Scientist: What is the target?

Colleague: It is a group 1 truncated hemoglobin from Gammaproteobacteria, possibly one domain of the full protein. The site is mostly helical, with loop residues alongside, and mixes hydrophobic and charged side chains.

Scientist: The target sequence is MRFLPLALAQAALLSLIACAQQPAQDASLYQDLGEQPGITRIVEGMLLNIAGDRRVVRHFEDIDIVRLRDKLVEQICVEAGGPCIYTGDSMEESHKGQQLTPSDFNALVENLQDAMDQQGIAVTAQNRLLARLAPMREQVIDR

The starting binder, a nanobody, is EVQLVESGGGLVQAGGSLRLSCVASGIIDDLHMLAWYRQPPGNERDWVATIFSELEREADSVKGRFTVSRDNAKNTLYLQMNSLEPEDTATYYCWDFDSNIWGQGTLVTVSS

Colleague: Numbering runs sequentially along each chain, with no antibody scheme. None of these binders has been made or assayed, so all structures and outcomes are computed.

Scientist: With the starting design as the baseline, what does L31D in CDR1 do?

Colleague: The candidate ranks about the same. Like leucine, aspartate rests against the target's V66, and it adds a salt bridge to the target's R69. Binder S53 also gains contact with the target's E44. The new charge pair may only repay the cost of taking its charges out of water. L31 stays.

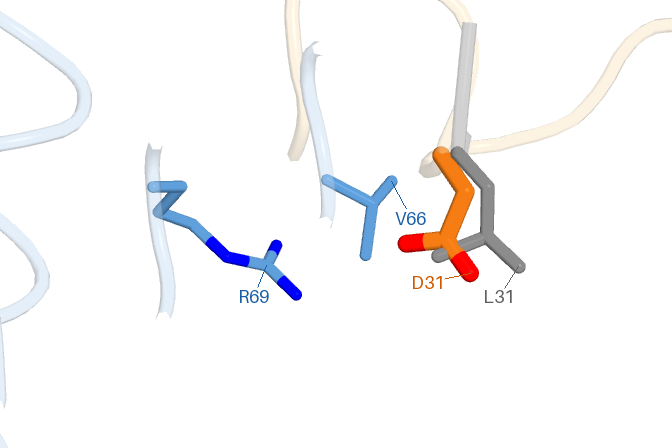
L31D is shown near the target's V66 and R69, with the old side chain gray, the new one orange and target residues blue. Only one of the repeated predictions is pictured each time, with dashes for its possible hydrogen bonds; the text goes by what most predictions agree on, which may be fewer bonds.

Scientist: And S53R, in CDR2?

Colleague: Predicted affinity decreases. Serine's hydrogen bond to the target's E44 becomes a salt bridge, but the arginine also sits near the target's R69, where repulsion may outweigh the gain. In CDR3, D98 and N100 lose contacts as well. We keep serine.

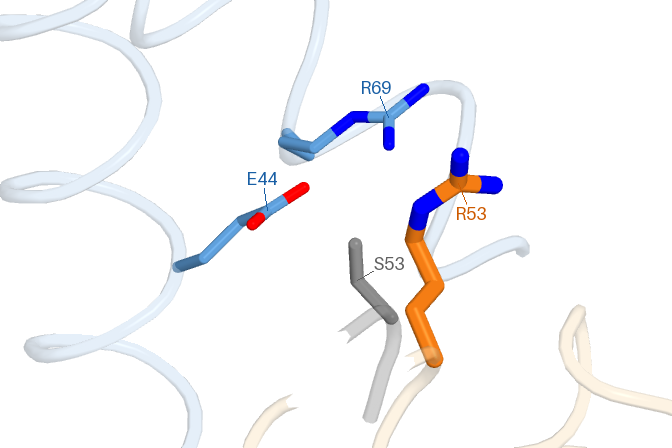
S53R is shown with the target's E44 and R69.

Scientist: What about F97Y in CDR3?

Colleague: It is predicted to bind worse. Phenylalanine lies against the target's A51, V57, F60 and I65, and its backbone hydrogen-bonds to that of D62. Tyrosine retains only A51, and neighboring binder D98 loses its hydrogen bond. The added hydroxyl probably fits poorly where the ring sits in this hydrophobic patch, so F97 remains.

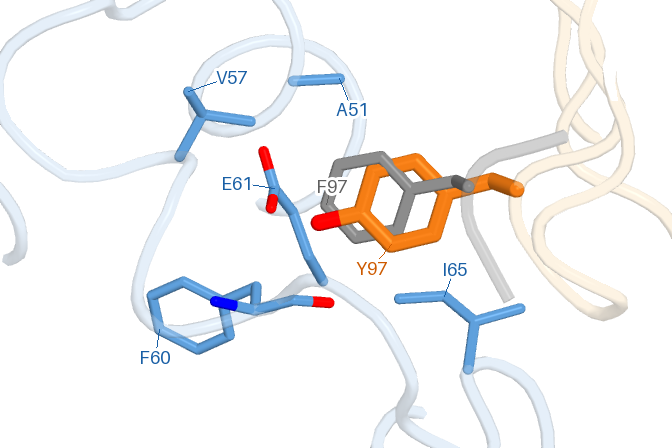
F97Y appears with the target's A51, V57, F60, E61 and I65.

Scientist: How does E56D in CDR2 fare?

Colleague: The ranking is essentially unchanged. Both acids only graze the target's L48, so shortening the side chain has little to disturb. The baseline stands.

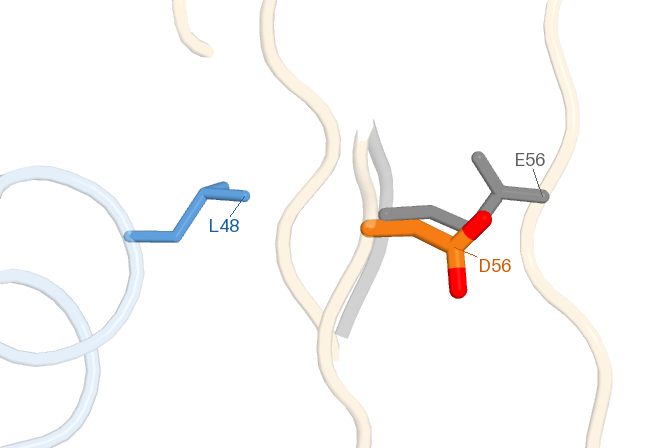
E56D is shown beside the target's L48.

Scientist: What happens with I51Q, also in CDR2?

Colleague: It performs about as well as the baseline in silico. Isoleucine and the polar glutamine each make only marginal contact with the target's L48. Binder R57 stops packing against that leucine, at no evident cost. The substitution is left out.

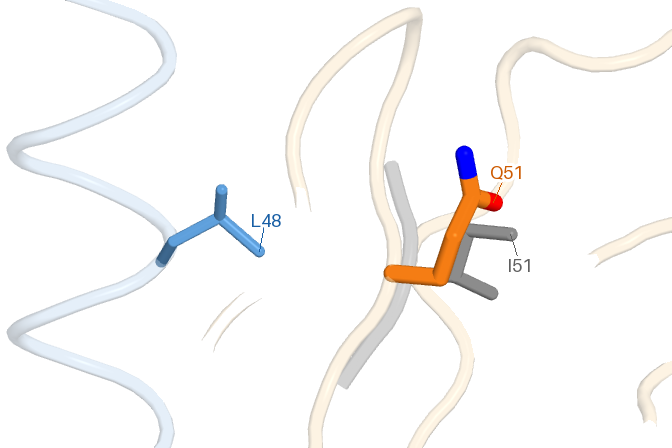
I51Q is drawn with the target's L48.

Scientist: And D98S in CDR3?

Colleague: Predicted affinity holds about level. Aspartate hydrogen-bonds to the backbone of the target's I65 but sits near the like-charged D64. Serine gives up both interactions and just brushes I63 and I65. Losing an attraction and a repulsion together may cancel out, and D98 stays.

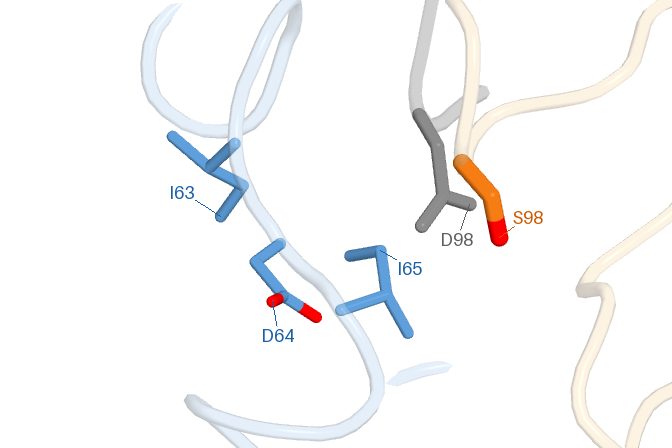
D98S appears with the target's I63, D64 and I65.

Scientist: What does L55F do in CDR2?

Colleague: The candidate ranks far worse. Leucine packs against the target's E44 and L48, whereas with phenylalanine the binder has no reliably predicted placement. The ring may be too bulky here, though there are no dependable contacts to confirm that. It is dropped.

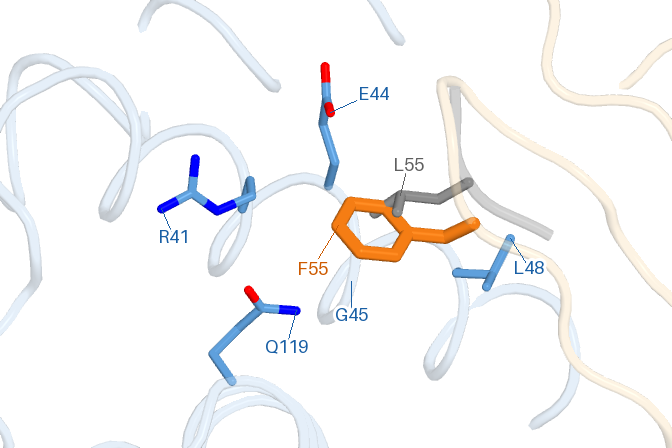
L55F is shown with the target's R41, E44, G45, L48 and Q119.

Scientist: How about N100K in CDR3?

Colleague: The modelled interaction gets stronger. Asparagine only rests against the target's D62. Lysine lies along E61 and D62 and hydrogen-bonds to the backbone of E61 and I63. Its reach and positive charge plausibly suit this acidic stretch, where backbone carbonyls can accept hydrogen bonds.

Scientist: Does the rest of the interface shift?

Colleague: Yes. Binder F52 gains the target's L47, and S53 packs against the target's E44. Binder Y37 and D98 lose hydrogen bonds to the target backbone, and W95 loses contact with E61. The N100K candidate becomes the baseline.

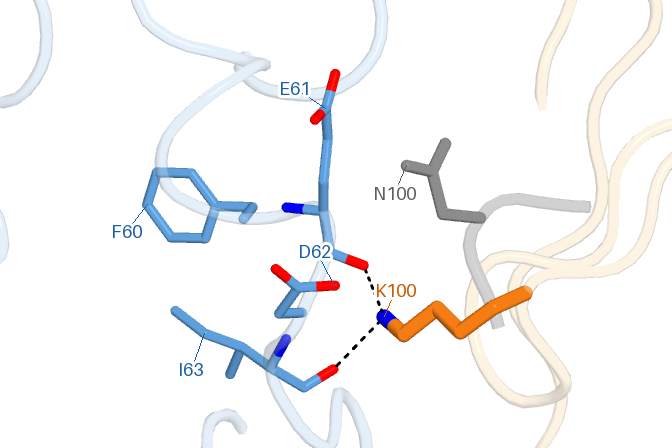
N100K is drawn with the target's F60, E61, D62 and I63.

Scientist: On that baseline, what does F52I in CDR2 do?

Colleague: It underperforms in silico. Phenylalanine spans the target's E44, L47, L48, I65 and R69, while isoleucine reaches only the first three. Binder S53 and F97 each lose a packing contact too. Hydrophobicity alone seems insufficient without the ring's breadth, so F52 is retained.

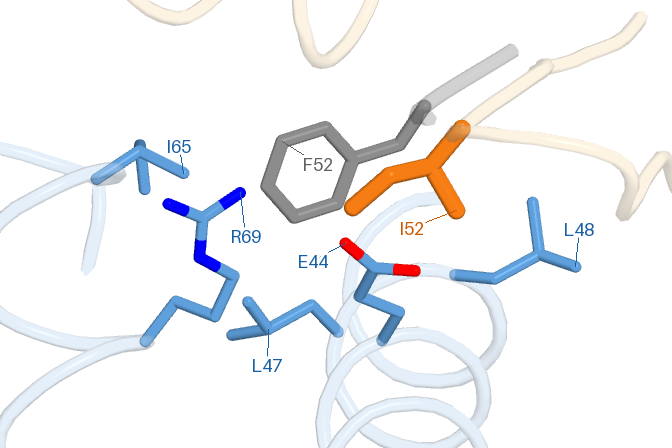
F52I appears with the target's E44, L47, L48, I65 and R69.

Scientist: And F97R in CDR3?

Colleague: There is no clear change in predicted affinity. In this baseline, phenylalanine packs against the target's A51 and V57. Arginine instead lies against I65 and hydrogen-bonds to the backbone of F60 and I63. Elsewhere, binder T50 and F52 each shed a contact, and the binder's own E44 loses its salt bridge to the target's R54. The new hydrogen bonds may offset these losses, a compensation tyrosine lacks. F97 stays.

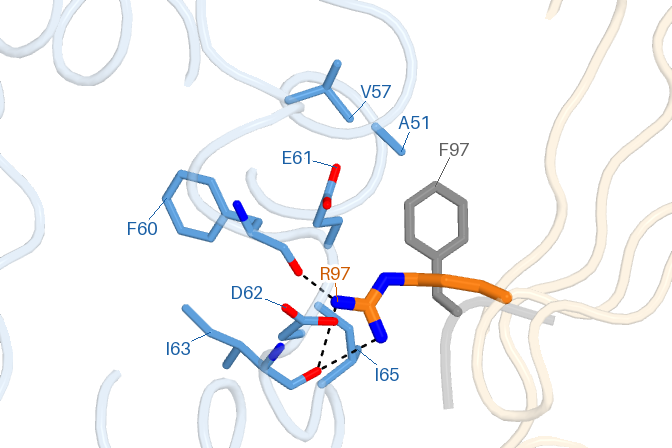
F97R is shown with the target's A51, V57, F60, E61, D62, I63 and I65.

Scientist: What about L55Y in CDR2?

Colleague: That candidate is predicted to bind far worse. Tyrosine keeps leucine's contacts with the target's E44 and L48 and adds R41. Binder Y37 and K100 gain hydrogen bonds, while S53 loses some packing. These contacts don't explain the drop, but both aromatic substitutions fare badly, which suggests limited room. It is not kept.

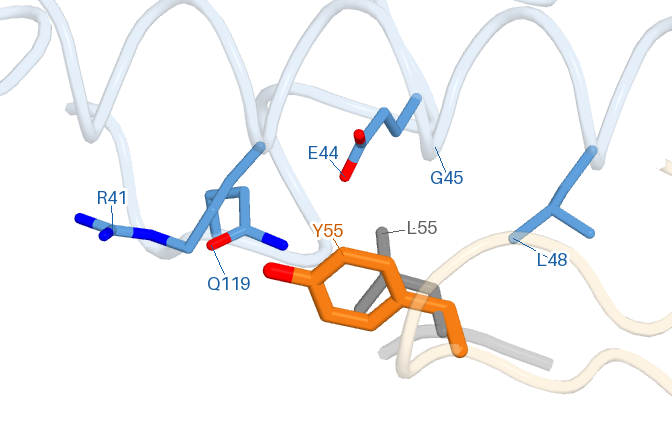
L55Y is drawn with the target's R41, E44, G45, L48 and Q119.

Scientist: How does F52R in CDR2 compare?

Colleague: The modelled interaction gets weaker. All of the ring's packing, from the target's E44 across to I65 and R69, disappears, and the arginine puts a positive charge near R69. Binder S53 also loses its hydrogen bond and packing with the target's E44. As with isoleucine, the lost coverage is a likely cause, here compounded by repulsion. The baseline keeps F52.

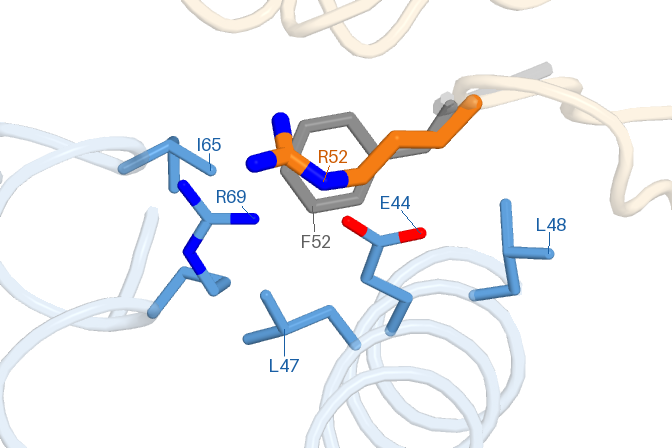
F52R appears with the target's E44, L47, L48, I65 and R69.

Scientist: And T50R, in the same loop?

Colleague: It ranks worse. Arginine preserves threonine's packing on the target's L48 and A51 and adds a hydrogen bond to the L48 backbone, while binder M33 gains contact with L48. However, binder W47 loses the target's G52, F97 loses V57, and the salt bridge from binder E44 to R54 breaks. The long side chain may push its neighbors out of place. Threonine stays.

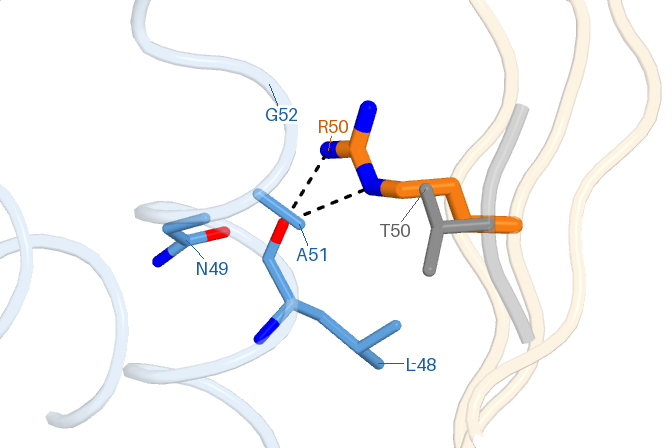
T50R is shown with the target's L48, N49, A51 and G52.

Scientist: What does L55G do in CDR2?

Colleague: Predicted affinity increases. Leucine's packing against the target's E44 and L48 shrinks to a faint touch on L48, and binder E44 loses its salt bridge to the target's R54, so the contacts don't account for the gain. Glycine may relieve crowding or let the loop take a shape that other residues resist. This candidate, carrying L55G and N100K, is now the baseline.

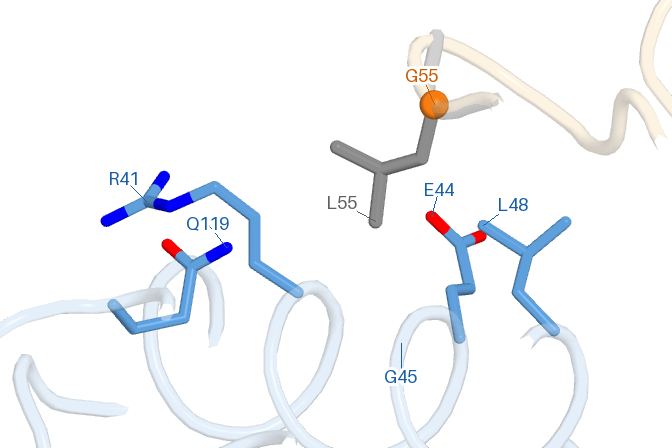
L55G is drawn with the target's R41, E44, G45, L48 and Q119.

Scientist: How does D29T in CDR1 fare against it?

Colleague: The two rank about equally. Neither aspartate nor threonine makes lasting contact with the target. Binder K100 loses its packing on the target's D62 and its hydrogen bond to I63, without a clear penalty. We keep D29.

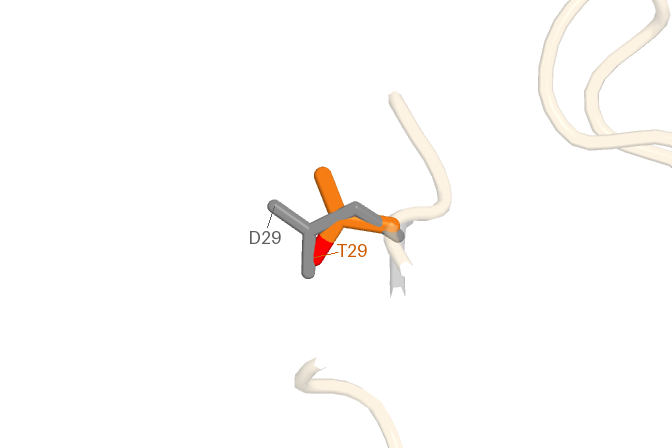
D29T is shown with no target residue near enough to draw.

Scientist: And L31D in CDR1, on this baseline?

Colleague: Again the modelled interaction is about as strong as before. Aspartate keeps the contact with the target's V66 and forms the salt bridge to R69. That pair brings no clear benefit in either background, so leucine remains.

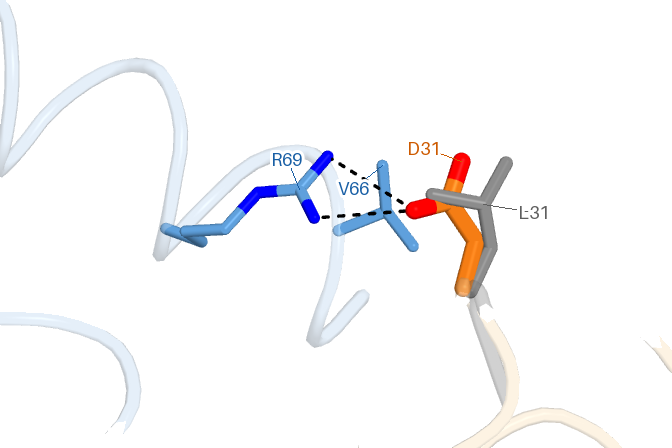
L31D appears with the target's V66 and R69.

Scientist: What about G55N in CDR2?

Colleague: It underperforms in silico by a wide margin. Asparagine and glycine both just skim the target's L48, so the contacts offer no explanation. Glycine is favored over leucine and asparagine, and both aromatics do badly, which suggests that this position is best left without a side chain, whether for space or for backbone freedom. G55 stays.

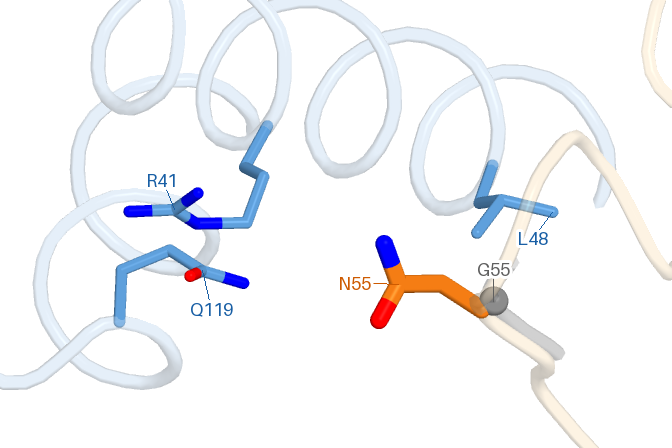
G55N is shown with the target's R41, L48 and Q119.

Scientist: Which design comes out best overall?

Colleague: The one with L55G and N100K. It ranks far better than the starting design, and its interface is predicted with confidence. Its sequence is EVQLVESGGGLVQAGGSLRLSCVASGIIDDLHMLAWYRQPPGNERDWVATIFSEGEREADSVKGRFTVSRDNAKNTLYLQMNSLEPEDTATYYCWDFDSKIWGQGTLVTVSS

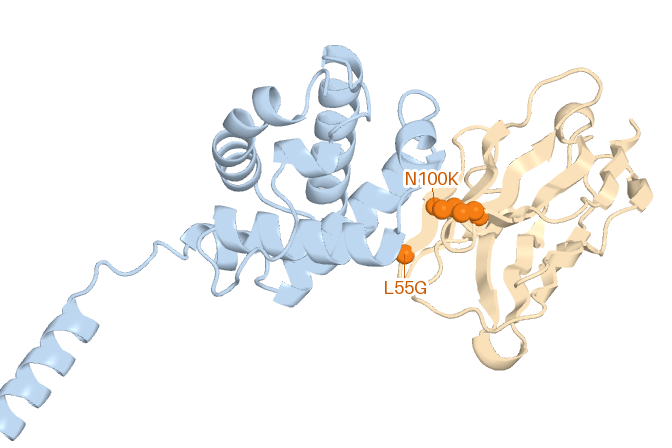
The whole final complex is shown with the target pale blue, the binder pale orange and the side chains that differ from the start as orange spheres.

Scientist: So what does this target want from a binder?

Colleague: The predictions favor broad hydrophobic coverage of its helices. Phenylalanine at binder position 52 spans the target's L47, L48 and I65, with M33 and a compact T50 covering the surface around A51. At 97, phenylalanine packs on A51 and V57, though arginine does about as well through backbone hydrogen bonds. They also favor lysine at 100 against the acidic E61 and D62, a small hydrogen-bonding serine at 53 facing the target's E44, and glycine at 55.

Binder R57 hydrogen-bonds to the target's G45, N49 and Q118, D46 pairs with R54, and W47 lies against G52, although no substitution probes these three or M33. Binder positions 29, 31, 51, 56 and 98 tolerate the substitutions tried.

Scientist: And what should a designer avoid?

Colleague: The predictions disfavor arginine at 52 or 53, near the target's R69, and at 50, where it seems to disturb its neighbors. They also go against isoleucine at 52, tyrosine at 97, and aromatics or asparagine at 55. An added salt bridge or hydrogen bond does not by itself raise predicted affinity, so each has to be weighed against what the rest of the interface gives up.